# Tuning a helical minibinder against an SRPBCC family protein

A leucine on a loop of the target, an SRPBCC family protein, touched both helices of a 63-residue minibinder. Around it lay a hydrophobic patch edged with charged side chains. Every structure and effect described here came from computational prediction of the interface, and none was measured.

Target sequence: MPRVERKIEIDAARGNVFEILDDTHMGPKWNLAATEVNEISEGKFAVKSTVGDFTTIRTETIENEKISLKIEGGIFTSMGYILTPKGDKVEATIWGEFDDEKNEKLLLKAGEILLESLKRYAEFLEVGGNPEDFNKKQITVAP

Starting binder: NSFSSNYSSSEKFLKQRLEFLEIAIEIKDSLEEQIKNGDRTKKVIKEAKMFRRFVKNFKKVLE

Here is the predicted structure of the unmutated complex.
Amino acid sequence: MPRVERKIEIDAARGNVFEILDDTHMGPKWNLAATEVNEISEGKFAVKSTVGDFTTIRTETIENEKISLKIEGGIFTSMGYILTPKGDKVEATIWGEFDDEKNEKLLLKAGEILLESLKRYAEFLEVGGNPEDFNKKQITVAP
Amino acid sequence: NSFSSNYSSSEKFLKQRLEFLEIAIEIKDSLEEQIKNGDRTKKVIKEAKMFRRFVKNFKKVLE
């Protein structure tokens, strides 16, 4: 199974980053691609996104450390996040598995975008930002 | 040039979005070429439709 992986450093508490990832309903607030999420059943969500509609199924959760998803109908067949303490910061690792090798470069960029989106939101909240003021599409974000 | 690159996280994010769109367009064009050349399997048609919508919708993210 082809697999991609990317990493980013986030200046936020690991637990706060985990809470962002763990709450699937929060996804449209920070995830550049996600526009709407709807729970079908416990741990299973229908996701509307700019890159296609798909279903996510939570397959693993280790508090403050790891979230894994199975994906139905997407280019990824599975994906997840791993949070590693790095001094006062946290290192977020995104990984994804997929069927078709032609999509590798696309999915490496998707991972980078998802991590950058997570970092921007997590750091915005860390410095006291109000979630209602966050614009995930904005390129120039004032500190 | 390390100082400028650290300040330019907004430029990094814009570049990531543009590269993502460019790669999506390349895949779309490749699938459309396959269809033009007679490869009309359900998989190729479905993926071409998906990537056409992807490119259309993601261009709006860049605005």

That leucine, target L32, met binder F13 and R17 from helix 1, and F58 and V61 from helix 2. Nearby, binder F20 lay between target V51 and the helix carrying L106 and I113. Each step mutated the running best, initially this starting design.

Step 1. Think of I27F with K43Q as a large downgrade to predicted binding. Binder I27 had rested against target L106, while K43 formed a salt bridge with target D100. The variant could not be placed reliably, so crowding by the ring and loss of the charge remained only possible causes.

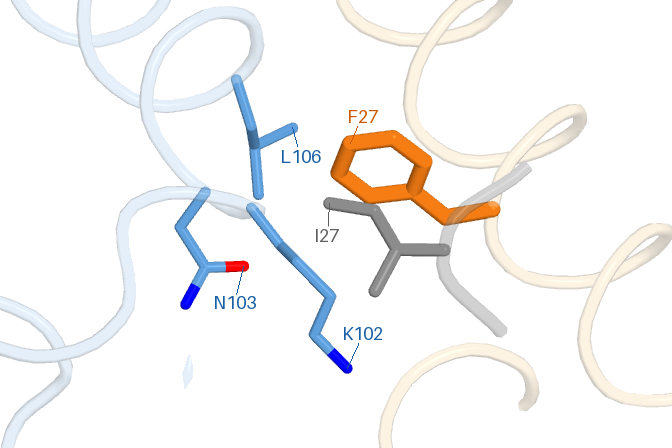
Binder I27F beside target K102, N103 and L106, with the old side chain gray, the new one orange and target residues blue. Each close-up shows one of several predicted models, with close polar atoms joined by dashes; the text follows the consensus of the predictions, so the two can differ.

Step 2. With E47M and F54I, the binder was predicted to bind much less readily. Methionine gave up the salt bridge to target K102 and only grazed N103, while binder K43 lost target D100. Binder I54 kept target V51 but not L106. The broken charge pairs plausibly mattered, though neither mutation was tested alone.

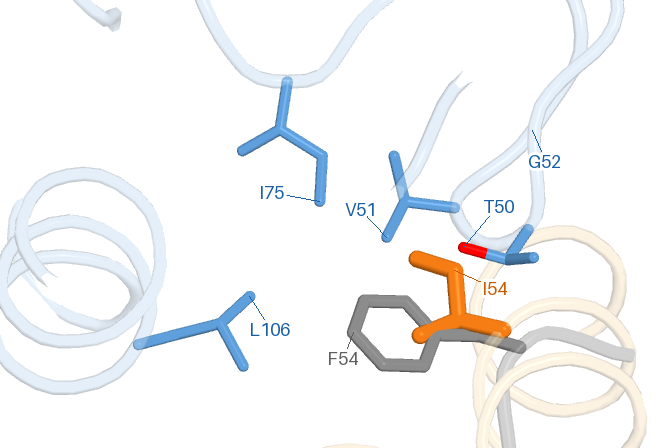
Binder F54I near target V51, I75 and L106.

Step 3. F20H with L31A appeared to impair modelled binding severely. Binder F20 had nestled among target V51, L106, K109, A110 and I113, whereas binder L31 only brushed target K102. No dependable complex emerged; a polar histidine probably suited that largely greasy pocket poorly.

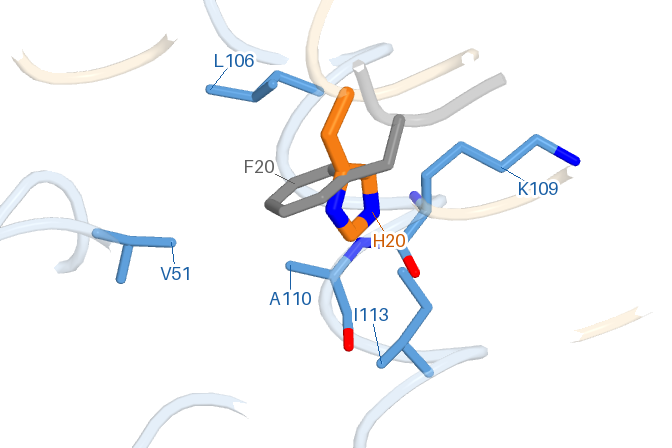
Binder F20H, overlaid on the earlier pose, among target V51, L106, A110 and I113.

Step 4. S10R with K12N amounted to a downgrade in predicted binding. Binder S10 had hydrogen-bonded to the backbone of target I139, and K12 had paired with target E116. Neither replacement held a lasting contact, and binder R17 slipped off I139, suggesting that this end of helix 1 had loosened.

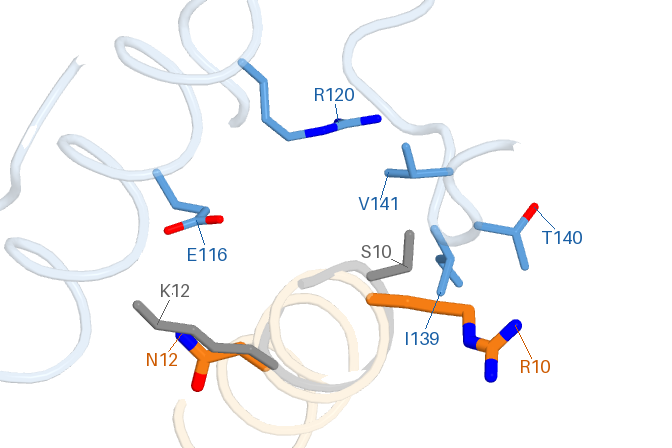
Binder S10R and K12N near target E116, I139 and T140.

Step 5. Carrying L14F, E47R and F54Y, the binder was expected to bind far less readily. The original residues had met target I139, K102 and V51/L106, respectively. Arginine may have repelled K102, but the variant's placement was too uncertain to separate this from the effects of the new rings.

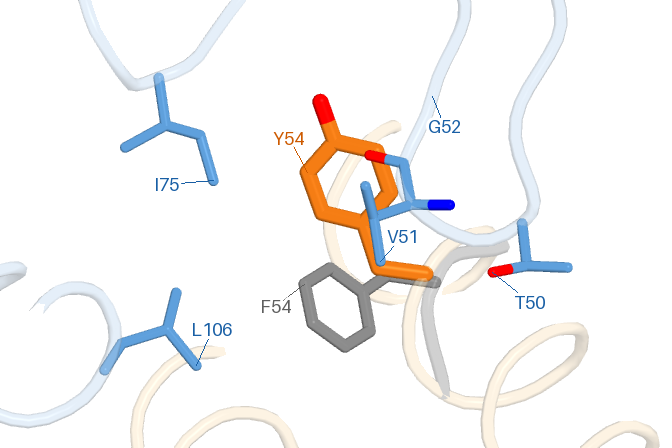
Binder F54Y, superimposed on the earlier pose, beside target V51, I75 and L106.

Step 6. S10V with F58K appeared to weaken computed binding sharply. Valine lacked the hydroxyl that had bonded to target I139, and lysine put a charge where a ring had covered target L32. Burying a charge is generally costly, although no trustworthy arrangement emerged to confirm that explanation.

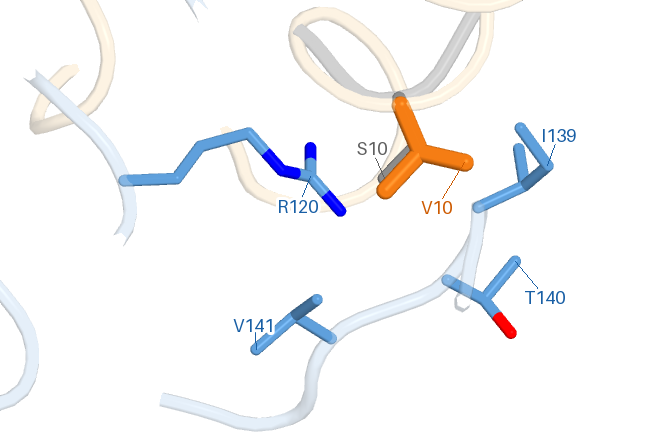
Binder S10V, laid onto the earlier pose, near target I139, T140 and V141.

Step 7. Think of F20V, R53Y and F58W as a predicted downgrade. On helix 2, tyrosine settled against target T50, V51 and G52, and tryptophan exchanged target L32 for A33, T50 and I113. On helix 1, the small valine lost target V51, L106 and A110. An underfilled pocket may have outweighed the added packing.

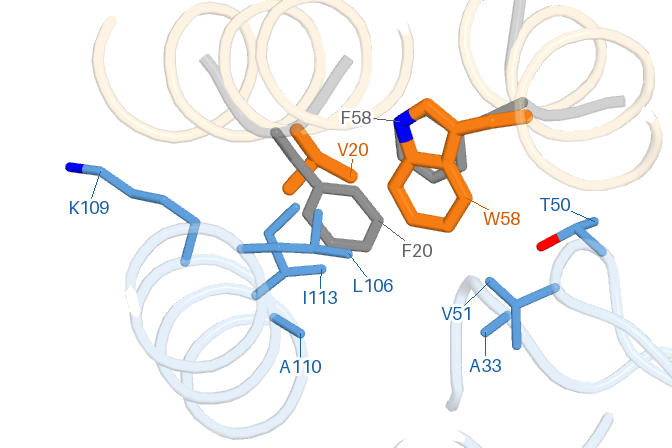
Binder F20V and F58W with target A33, T50, V51, K109 and I113.

Step 8. With L14Y, Q16F and F58I, the modelled binder bound much less readily. The replaced residues had leaned on target I139, E112 and L32, respectively. Helix 1 gained bulky rings while helix 2 lost one, but without a credible bound structure the cause stayed unresolved.

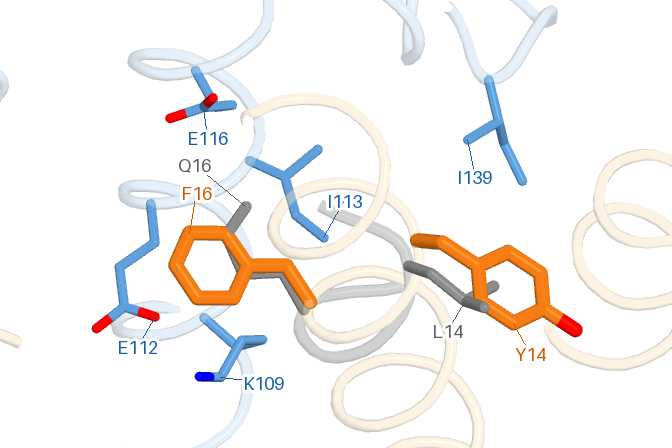
Binder Q16F and L14Y near target E112, I113 and I139.

Step 9. F13M with F20M appeared to impair predicted binding greatly. Binder M13 lost target L32 and I113 while picking up I139, and M20 lost target V51 and L106. Binder K12 also parted from target E116. Flexible methionines, though hydrophobic, seemingly could not replace the broad faces of these rings.

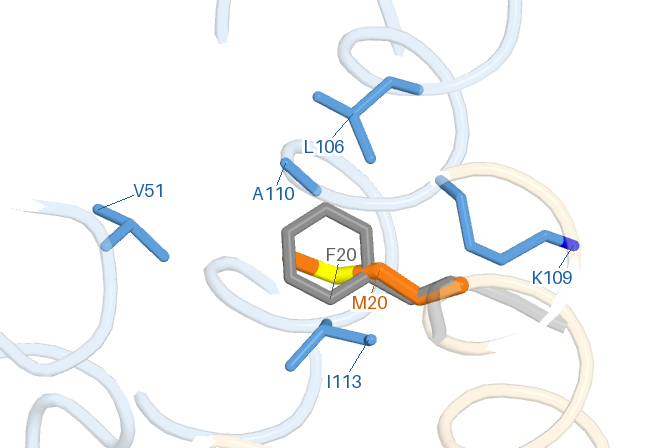
Binder F20M among target V51, L106, K109, A110 and I113.

Step 10. Q16E, F51Y and F58R added up to a large computed downgrade. Binder Q16 had touched target E112, F51 had met target I75 and L106, and F58 had covered target L32. No convincing complex formed. An acid beside E112 and a charge against L32 were both plausible liabilities.

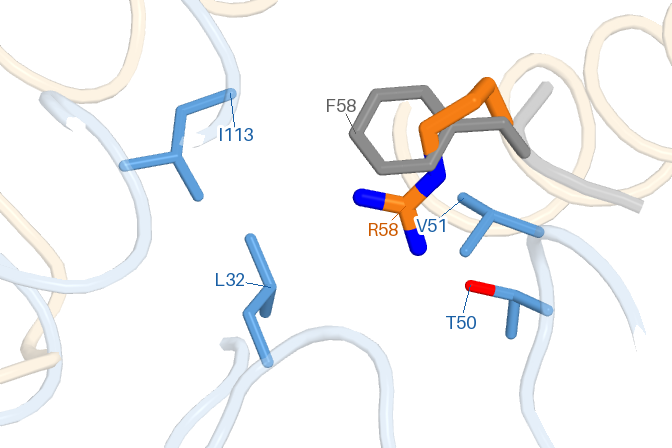
Binder F58R, overlaid on the earlier pose, beside target L32, T50, V51 and I113.

Step 11. Given S10G, F54L and F58W, the binder was predicted to bind more readily, and it became the running best. Tryptophan kept target L32 and also reached A33, T50, V51 and I113. Glycine surrendered the hydrogen bond to target I139, and leucine retained only target V51. The larger ring was the likeliest benefit, here with binder F20 intact, unlike in step 7, but its contribution was not isolated.

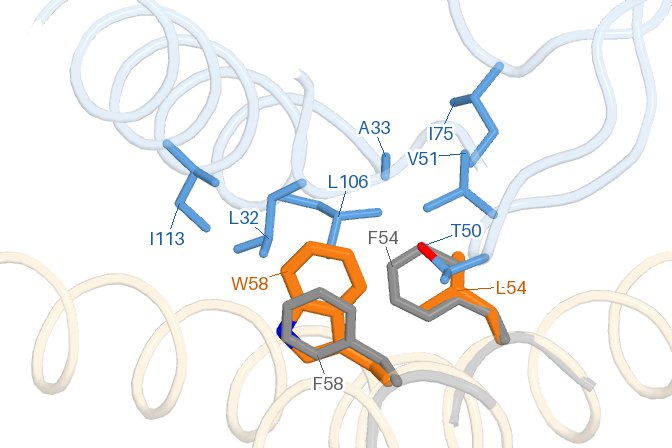
Binder F58W and F54L with target L32, A33, T50, V51 and I113.

Step 12. R17Q with E47D appeared to improve modelled binding, and both mutations joined the running best. Glutamine stayed on target L32 but released K137 and I139, while the shorter aspartate preserved the salt bridge to target K102 and remained near D100. These contacts did not explain the gain.

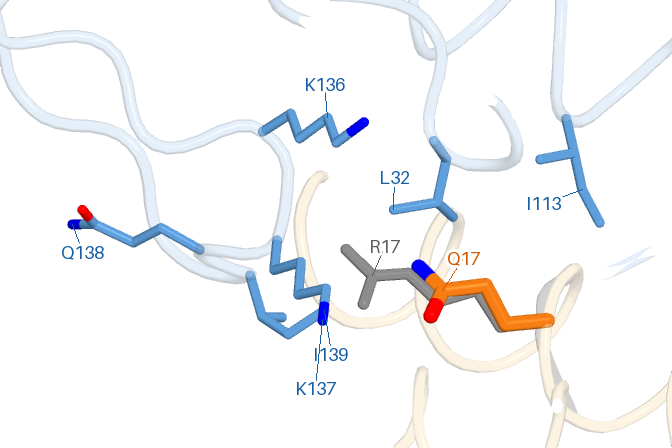
Binder R17Q near target L32, K137 and I139.

Step 13. Think of Q16M, E19Y and K43E as a steep downgrade to expected binding. Binder Q16 had lain along target K109, E112 and I113, while E19 and K43 had paired with target K109 and D100. The variant found no reliable position. Removing both salt bridges and setting an acid opposite D100 probably contributed.

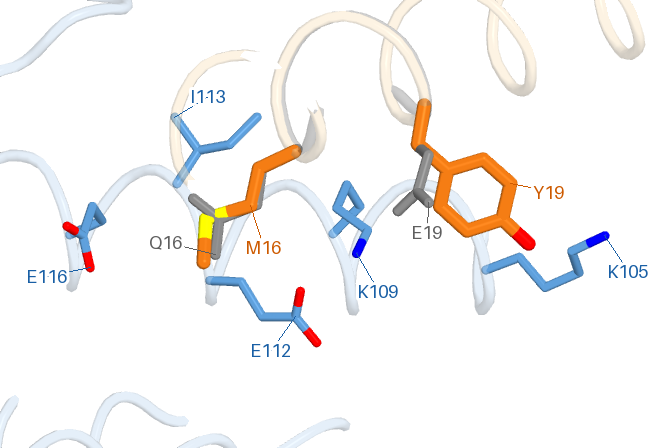
Binder Q16M and E19Y beside target K109, E112 and I113.

Step 14. With Q16M, F20L and R53Q, the binder was computed to bind less readily. Leucine held most of the pocket but fell short of target V51. Methionine traded target K109 and E112 for E116, which lost its salt bridge to binder K12. Binder position 53 made no stable contact either way, pointing to the helix 1 mutations as the likelier causes.

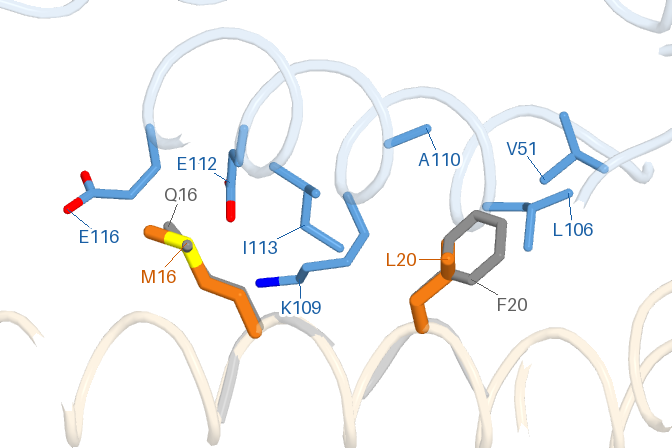
Binder F20L and Q16M with target V51, L106, I113 and E116.

Step 15. K43I with D47Y appeared to impair predicted binding badly. The salt bridges to target D100 and K102 both vanished: isoleucine found no lasting partner, and tyrosine merely rested on D100. Binder K12 lost target E116 too. As in step 2, this charged edge seemed to prefer complementary charges to hydrophobic bulk.

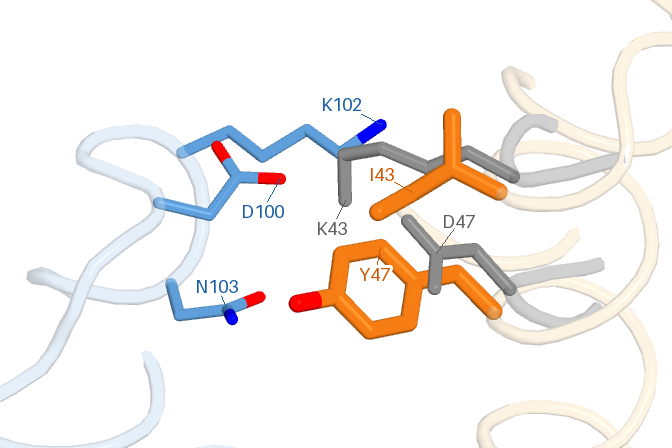
Binder D47Y and K43I beside target D100, K102 and N103.

Step 16. L31F with F51Y came out as a downgrade to modelled binding. Binder F31 still touched target K102, and Y51 kept target L106 while adding a hydrogen bond to N103. However, binder D47 lost its salt bridge to K102, which may have cost more than the new bond returned.

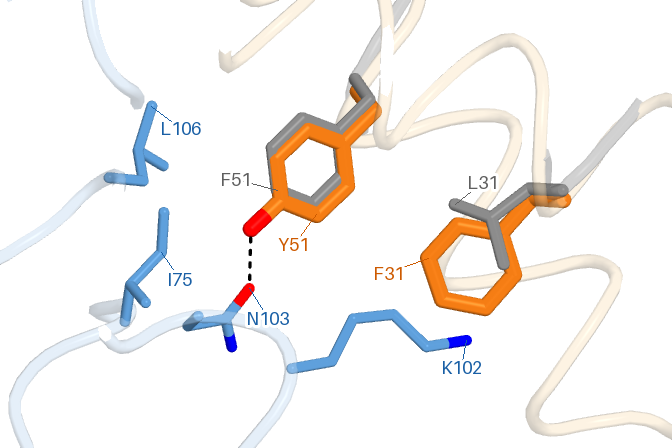
Binder F51Y and L31F near target K102, N103 and L106.

The best design overall came from step 12 and carried S10G, R17Q, E47D, F54L and F58W. Its predicted binding was far better than the starting design's, and its interface was modelled with confidence.

Final binder: NSFSSNYSSGEKFLKQQLEFLEIAIEIKDSLEEQIKNGDRTKKVIKDAKMFRRLVKNWKKVLE

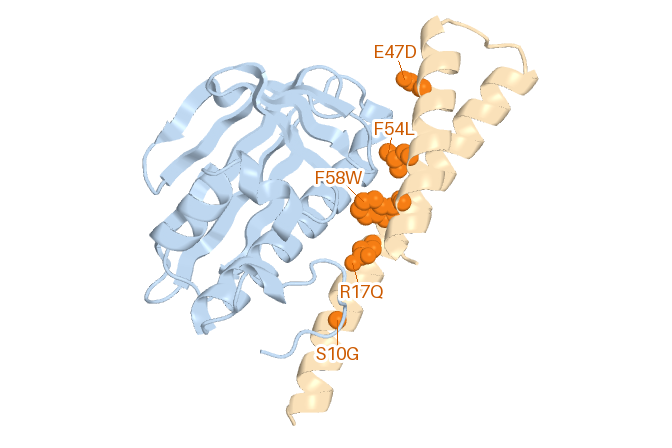
The whole final complex, with the target pale blue, the binder pale orange and side chains that differ from the start as orange spheres.

For this target, the predictions favored an aromatic core on the binder: F13 against target L32 and R120, F20 between target V51 and I113, and W58 across target L32, A33, T50 and V51. Leucine sufficed at binder position 54, as did glycine at 10 and glutamine at 17. Around that core they favored complementary charges, with binder K12, E19, K43 and an acid at 47 facing target E116, K109, D100 and K102, respectively.

The predictions argued against smaller or more polar residues at binder position 20, positive charge at 58, and mutations that disrupted the surrounding salt bridges. Because mutations always came in groups, each of these preferences remained an inference.